The starting design was a 90-residue minibinder that laid two helices across the β-strands of its target, the preprotein translocase subunit SecB from Bacteroidia.

Target sequence: MEEQDKLESGFQINNMILLESSFKRINNVSFGDNIGNDLSINVDVNVKDKTIIVAEEVSVVQKFQETEQVNIKVKMVGIFDVIGNSTITDLNEFGRVNGAAIIFPYIREHITNLSLKGGIGPILLPPVNFTKLKQE

Starting binder: HEYSPAELARIRKRAFDRIVLLSRRLRATREMLAEDPGNEGLQEVVEVLKRQLSQAVAELLAAGGNTDGLEEEPDGSYTHSRYGLEEKLN

Predicted structure:
């Protein structure tokens, strides 16, 4: 019974789907100093029975001297199933923290690929601790 | 160039198990959407799951399988018929 299922209680990811991928830049992107990346992360969790659906949207707006020159938005959805003998009591919290943390590296990699293909050099998102994410 | 009978059997089993799992997810997602009908993310997940389910059925058939033991629902999803365990289906 153990090797055909997860050996521990909990959940597992069953699918990850890219729902939105957008990249827009101006013609003459500036490089060097005074470039800032404004990062926005939104997580939407839906739970029914043993299924947890986590939608994670990450937006990056790159500004040069307060003027927007790059706008990136990536939205991915992870579909997670709770293992039958799970002891998890707050599936929304688990999805918001663990689910979001599992999805984020895929979005980070996708954004880096978009920026490289866009000829603006790599944009690498910083690590995010979803357990410490405040409502600000 | 071609699969052995043992390989085909493994492919059929994987596809069948995938149909069951995808159908469960699709049903759950539709229930979520029913409680939040304007949720565009859930709407898109439903459409993706329907496509994946159709692909899994096609894979099963291509490997020489069939849908015996599955019951097709009006929404195109499948449920695994479990005689004696699922009274709601009888």
């Amino acid at each position: 019974m153990e090797e055909q299922d997860k050996l521990e209680s909990g959940f597992q990811i069953n699918n990850m789907i890219l729902l939105e991928s957008s990249f827009k830049r101006i013609n003459n992107v500036s490089f060097g100093d005074n470039i800032g990346n404004d990062l926005s992360i939104n997580v939407d969790v839906n739970v029914k029975d043993k299924t947890i659906i986590v939608a994670e949207e990450v937006s990056v707006v790159q500004k040069f001297q307060e003027t927007e020159q790059v706008n990136i938005k990536v939205k991915m959805v992870g579909i997670f199933d709770v293992i039958g003998n799970s002891t998890i009591t707050d599936l929304n919290e688990f999805g918001r923290v663990n689910g979001a943390a599992i999805i984020f590296p895929y979005i980070r990699e996708h954004i880096t690929n978009l920026s490289l293909k866009g000829g603006i050099g790599p944009i690498l998102l910083p690590p995010v601790n979803f357990t410490k994410l405040k409502q600000e | 160039h071609e699969y052995s009978p043992a390989e085909l059997a493994r492919i059929r089993k994987r596809a069948f198990d995938r149909i069951v799992l995808l159908s469960r997810r699709l049903r759950a997602t539709r229930e979520m959407l029913a409680e939040d009908p304007g949720n565009e993310g859930l709407q898109e997940v439903v459409e993706v799951l329907k496509r994946q389910l159709s692909q899994a059925v096609a894979e099963l058939l291509a490997a020489g399988g069939n849908t015996d033991g599955l019951e097709e629902e009006p929404d195109g999803s499948y449920t695994h018929s479990r005689y004696g365990l699922e009274e709601k289906l009888n």

On binder helix 1, Arg25 reached target Asn14 and Asp81, while Ala28, Glu31 and Met32 gathered around target Lys48. On helix 2, Leu42, Glu44, Val45 and Val48 covered a hydrophobic patch formed by target Ile17, Leu19, Ile53 and Val77. All structures here were predicted, and the effects on binding were computed from them rather than measured. Each round modified the best design so far, called the parent sequence.

## Round 1: M32I+L49V

With M32I+L49V, predicted binding suffered badly, and no reliable pose emerged. Binder Met32 had nestled among target Asn46, Val47, Lys48, Thr51 and Ile53, while Leu49 grazed target Ile79. A β-branched isoleucine may lack methionine's flexible reach, though either replacement could have been responsible.

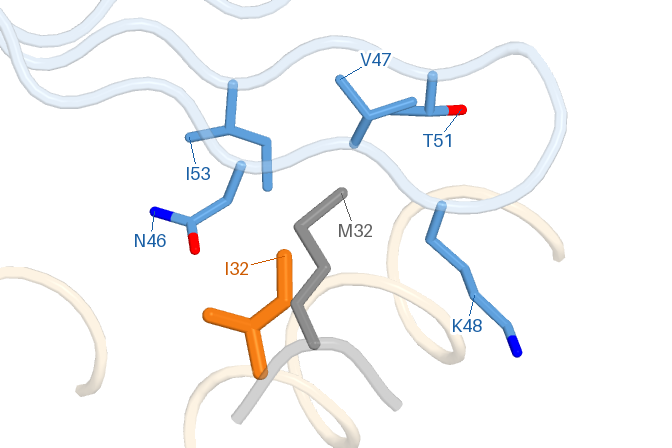
M32I beside target Asn46, Lys48 and Ile53, with the old side chain gray, the new one orange and target residues blue. Each close-up shows one of several predicted models, with close polar atoms joined by dashes; only those that persist from model to model count as bonds in the text.

## Round 2: G41A

The call for G41A was that modelled binding went up. Binder Gly41 had brushed target Leu19 and Lys75, and alanine added light contact with target Ala55 and Val77. The methyl group probably filled a small gap and steadied helix 2. This variant became the parent sequence.

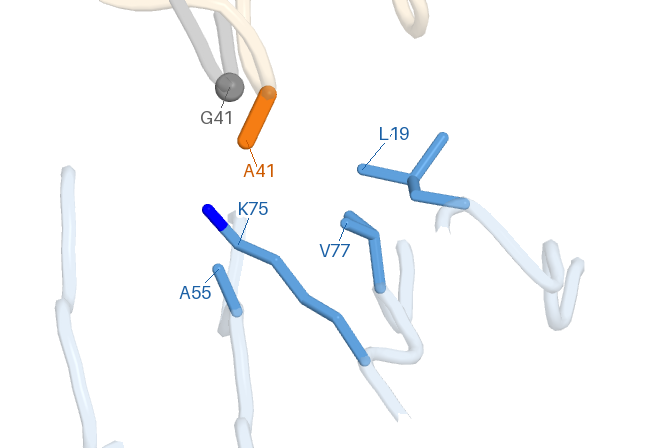
G41A near target Leu19, Ala55, Lys75 and Val77.

## Round 3: L21F+L42R

The L21F+L42R variant's predicted engagement faded sharply, leaving its placement uncertain. Binder Leu21 had only skimmed target Asp81, but Leu42 had rested on target Asn46 and Ile53. Pushing a charge against that isoleucine was a plausible cause, although the phenylalanine may have contributed.

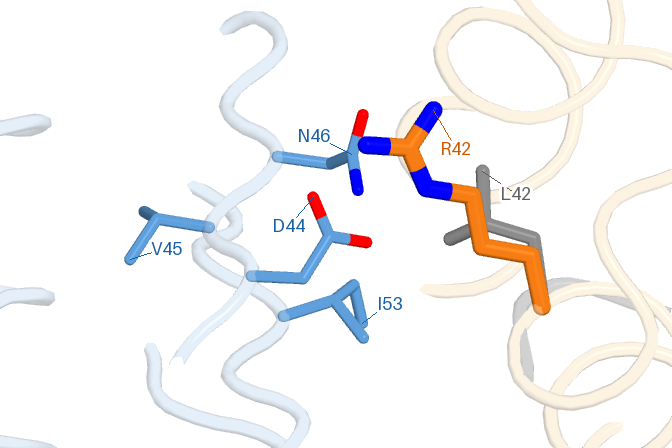
L42R laid onto the earlier pose, near target Asp44, Asn46 and Ile53.

## Round 4: R25Y+V45H

Modelled next was R25Y+V45H, which appeared to impair binding severely and gave no trustworthy complex. Tyrosine could not keep binder Arg25's salt bridge to target Asp81. Histidine put a polar ring where Val45 had met target Ile53, Val77 and Ile79, probably a poor match for so greasy a surface.

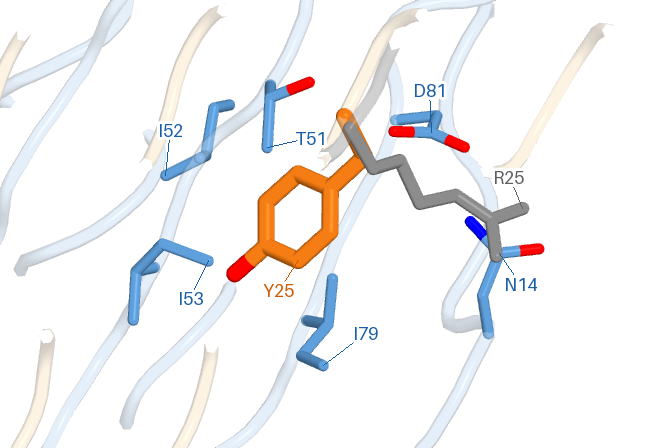
R25Y laid onto the earlier pose, near target Asn14, Ile79 and Asp81.

## Round 5: V45A+Q52I

As for V45A+Q52I, predicted binding was essentially unaffected. Binder Ala45 kept target Ile53 and Ile79 but gave up Val77, which binder Ala41 took over, perhaps compensating. Ile52, like the glutamine before it, only grazed target Asn15. The parent sequence stayed.

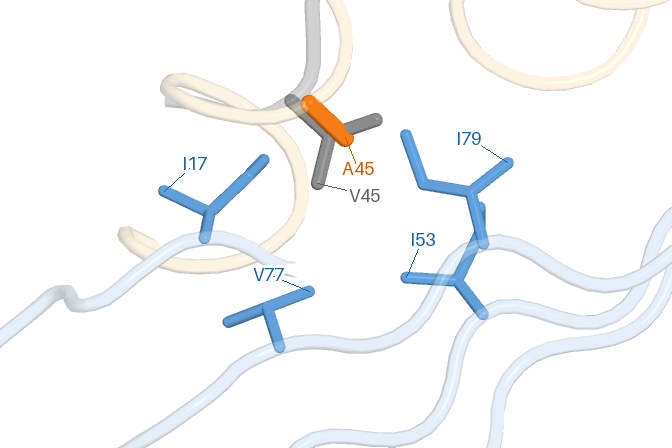
V45A among target Ile17, Ile53, Val77 and Ile79.

## Round 6: A28G+N39M

For A28G+N39M, computed binding was far down, with no dependable pose. Glycine removed the methyl that binder Ala28 had set against target Lys48, and methionine could not reproduce the hydrogen bond from the binder's loop residue Asn39 to target Asp44.

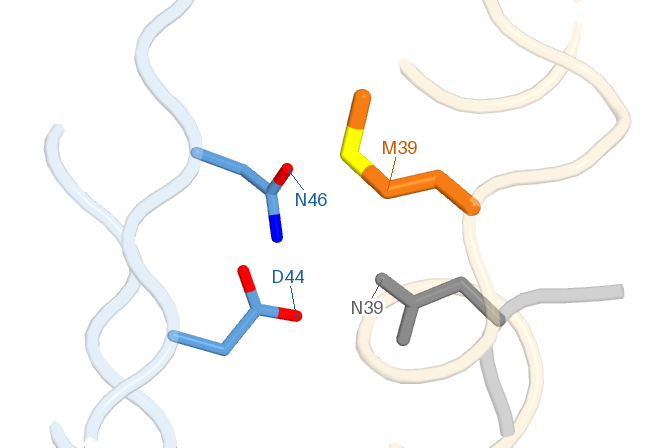
N39M beside target Asp44 and Asn46.

## Round 7: R25S+Q52E

The R25S+Q52E variant's engagement was expected to remain steady. Binder Ser25 traded arginine's salt bridge with target Asp81 for a hydrogen bond and let go of target Asn14. New hydrogen bonds from Glu52 to target Asn15, and from binder Arg24 to the backbone of target Val82, may have offset that. Neither replacement was kept.

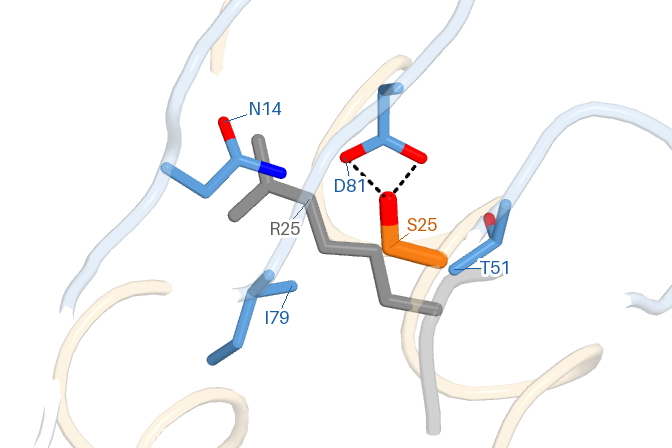
R25S near target Asn14 and Asp81.

## Round 8: A28G+E44M

When modelled, A28G+E44M appeared to weaken binding. Binder Met44 spread beyond target Leu19 to Ile17 and Val77, but Gly28 hardly reached target Lys48, and binder Met32 came off target Thr51. The losses along helix 1 seemingly outweighed the added hydrophobic contact.

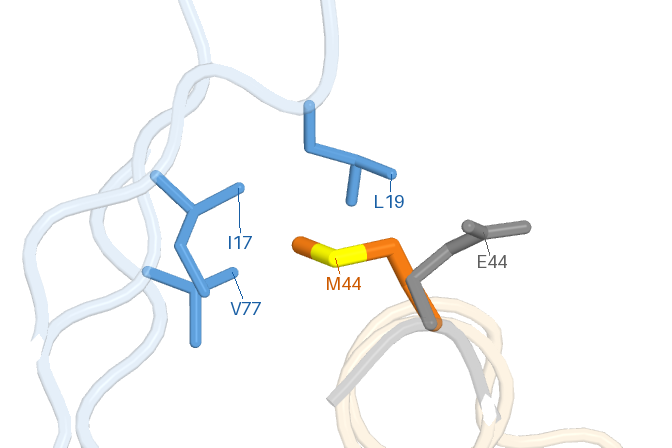
E44M with target Ile17, Leu19 and Val77.

## Round 9: L21I+A41L

With L21I+A41L, predicted binding suffered. Binder Ile21 made only glancing contacts, while Leu41 pressed on target Leu19 and Ala55. Meanwhile binder Glu31 lost its salt bridge to target Lys48, Asn39 its bond to target Asp44, and Leu42 its hold on target Ile53. The larger residue at 41 may have shifted the binder.

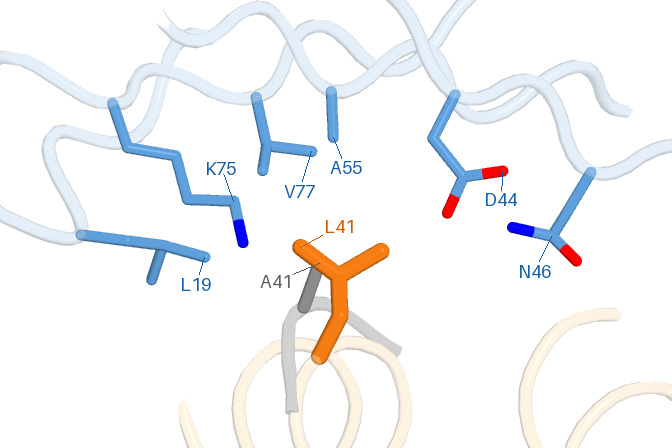
A41L near target Leu19, Ala55 and Val77.

## Round 10: A28W+V48I

The prediction for A28W+V48I put binding steeply down, without a credible pose. Binder Ala28 had sat against target Lys48, and Val48 against target Ile17. Tryptophan probably did not fit in an alanine's space, though the two replacements were not separated.

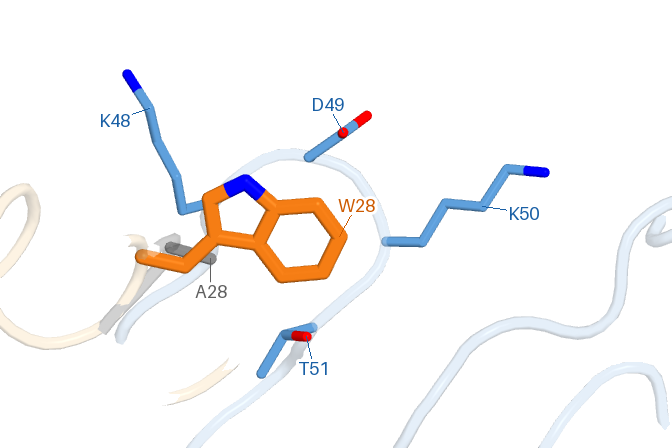
A28W beside target Lys48, Asp49, Lys50 and Thr51.

## Round 11: A28G

With A28G alone, modelled engagement faded. Binder Gly28 kept only faint contact with target Lys48, so the methyl seemed to matter for packing, helix stability or both. This could explain round 8, while the deeper fall in round 6 suggested that N39M had done additional harm.

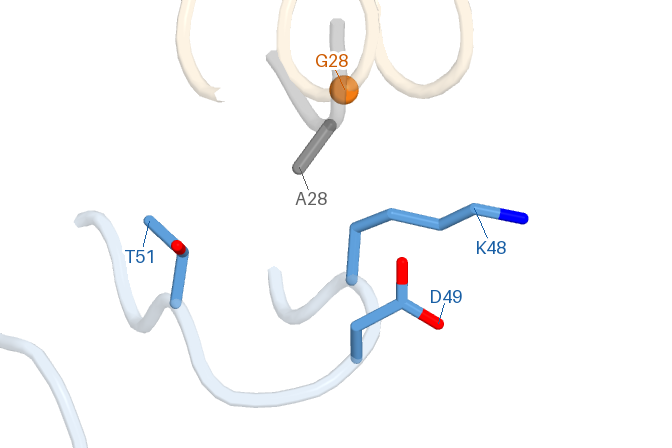
A28G beside target Lys48, Asp49 and Thr51.

## Round 12: L42Y

The model of L42Y pointed to impaired binding. Binder Tyr42 retained leucine's contacts and added hydrogen bonds to target Asp44 and Asn46. However, binder Asn39 lost its own bond to that aspartate, and Glu31 its salt bridge to target Lys48. Accommodating the ring apparently cost more than its hydroxyl returned.

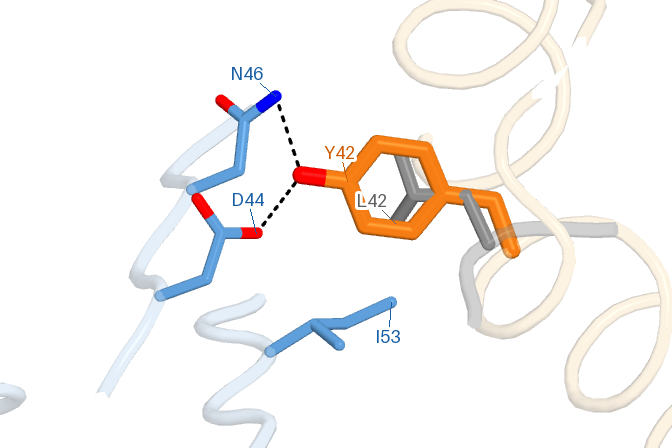
L42Y with target Asp44, Asn46 and Ile53.

## Round 13: E44V+V45A

As for E44V+V45A, predicted binding improved. Binder Val44 lay against target Ile17 as well as Leu19, Ala45 kept target Ile79, and Ala41 settled onto target Val77. Exchanging a charge for a hydrophobic group beside this patch plausibly helped, although neither replacement was tested alone. Both entered the parent sequence.

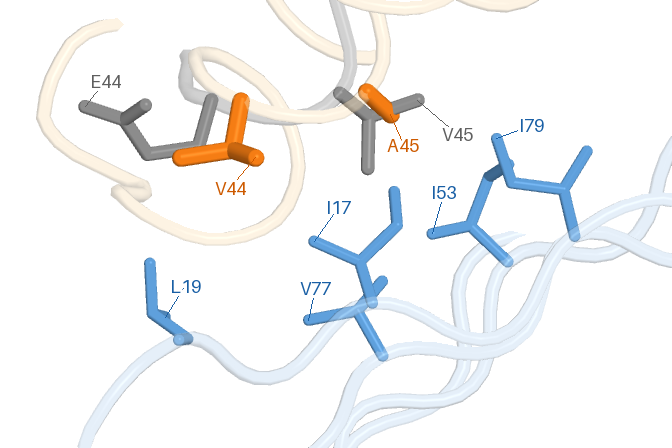
E44V+V45A with target Ile17, Leu19, Val77 and Ile79.

## Round 14: L22N

The call for L22N was that computed binding stayed flat. Binder Leu22 had made no lasting contact, and asparagine merely brushed target Asn14, which also gained a hydrogen bond from binder Gln52. The parent sequence was unchanged.

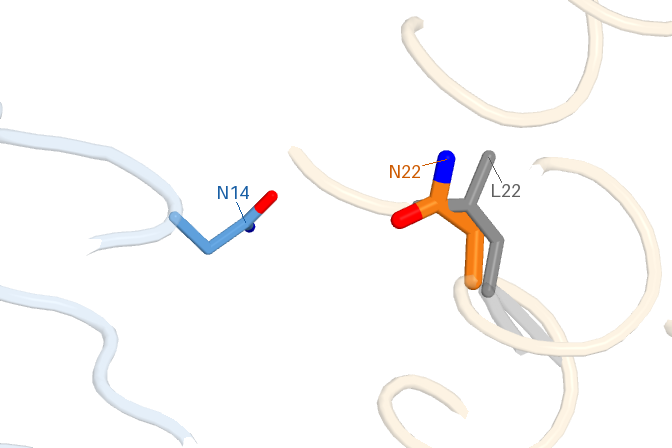
L22N beside target Asn14.

## Round 15: L22N+R25A

The L22N+R25A variant's predicted engagement intensified. Binder Ala25 gave up arginine's links to target Asn14 and Asp81, and Asn22 took over hydrogen bonding to that asparagine. Binder Arg24 lay along target Lys50, despite their like charges, and bonded to the backbone of target Val82, while Asn39 released target Asp44.

Since L22N alone had been neutral, R25A made the difference in this background, perhaps by clearing room for its neighbours. Both replacements were carried forward.

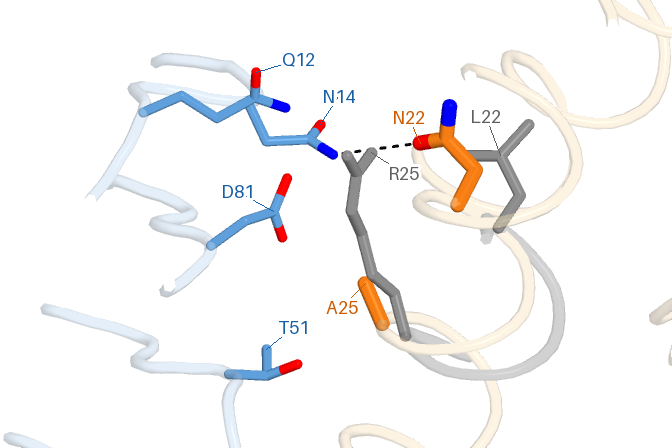
L22N+R25A near target Gln12, Asn14, Thr51 and Asp81.

## Round 16: D17E+A45V

Once modelled, D17E+A45V appeared to leave binding unaffected, and it was not kept. Binder position 17 stayed clear of the target. Val45 regained target Val77, but binder Ala41 lost it and Thr29 left target Ile53, which looked like an even trade.

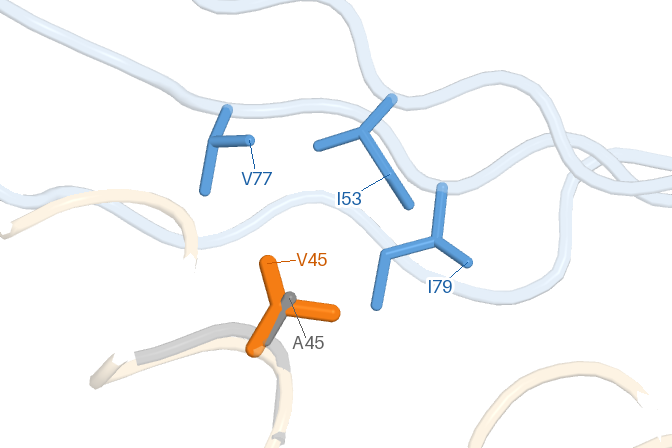
A45V with target Ile53, Val77 and Ile79.

## Round 17: N22L+R24E

With N22L+R24E, computed binding suffered. Binder Leu22 could not hydrogen bond to target Asn14, and Gln52 lost its bond to target Asn15. Glu24 might have paired with target Lys50, but it only skimmed target Thr51, forfeiting arginine's bond to the Val82 backbone. Either replacement could have caused the decline.

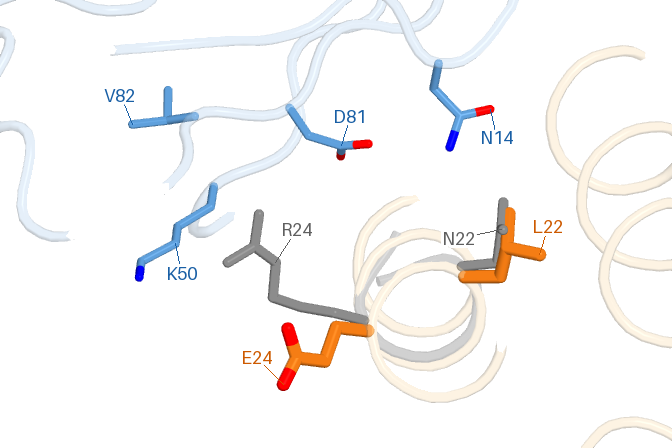
N22L+R24E near target Asn14, Lys50 and Val82.

## Round 18: N90K

For N90K, predicted binding came out flat. The binder's C-terminal residue made no persistent target contact as either asparagine or lysine, and the parent sequence stood.

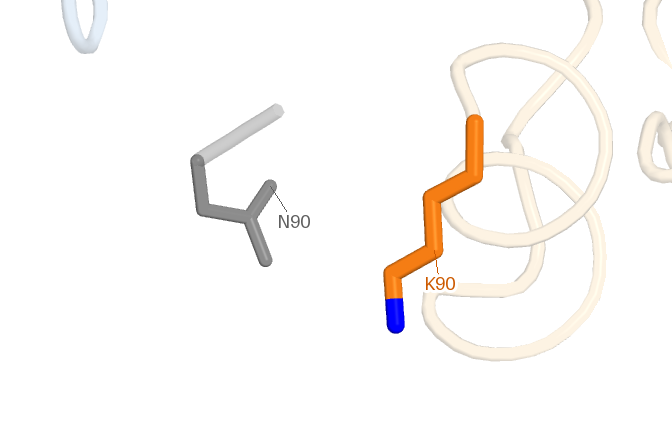
N90K, with the old binder laid onto the new pose and no target residue near enough to draw.

## Round 19: N22H+A41F

The N22H+A41F variant's engagement was predicted to fade. Binder Phe41 covered a broad area including target Leu19, Ala55 and Val77, and binder Glu40 gained a salt bridge to target Lys75. Yet His22 lost the hydrogen bond to target Asn14, as did Gln52 to target Asn15. Those losses, or too much bulk at 41, may have outweighed the gains.

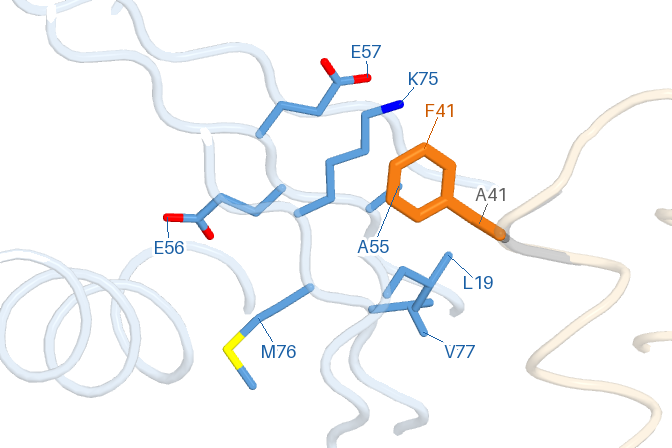
A41F among target Leu19, Ala55, Glu57, Lys75 and Val77.

## What the predictions favored

The best design came from round 15 and carried L22N+R25A+G41A+E44V+V45A. It had a confidently modelled interface and ranked far above the start in predicted binding.

Final binder: HEYSPAELARIRKRAFDRIVLNSRALRATREMLAEDPGNEALQVAVEVLKRQLSQAVAELLAAGGNTDGLEEEPDGSYTHSRYGLEEKLN

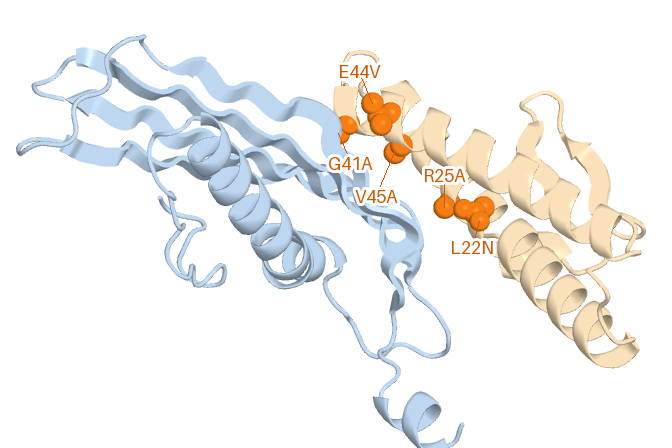
The whole final complex, with the target pale blue, the binder pale orange and side chains that differ from the start as orange spheres.

On binder helix 1, the predictions favored a small Ala28, an acidic Glu31 and a flexible Met32 around target Lys48. They also favored hydrogen bonds from Asn22 to target Asn14 and from Arg24 to the target Val82 backbone, with alanine beside them at 25. On helix 2, they preferred modestly sized aliphatic residues over the target's hydrophobic strands: Ala41, Leu42, Val44, alanine or valine at 45, Val48 and Leu49. Binder Gln52 bonded to target Asn14 and Asn15, though it had seemed replaceable in an earlier parent sequence.

The predictions argued most directly against glycine at binder position 28 and tyrosine at 42. Paired replacements also cast suspicion on bulk at 28 or 41, isoleucine at 32, methionine at 39, arginine at 42 and histidine at 45. Larger side chains often added contacts in variants that lost others, so the favored binder was one whose two helices could sit snugly at the same time.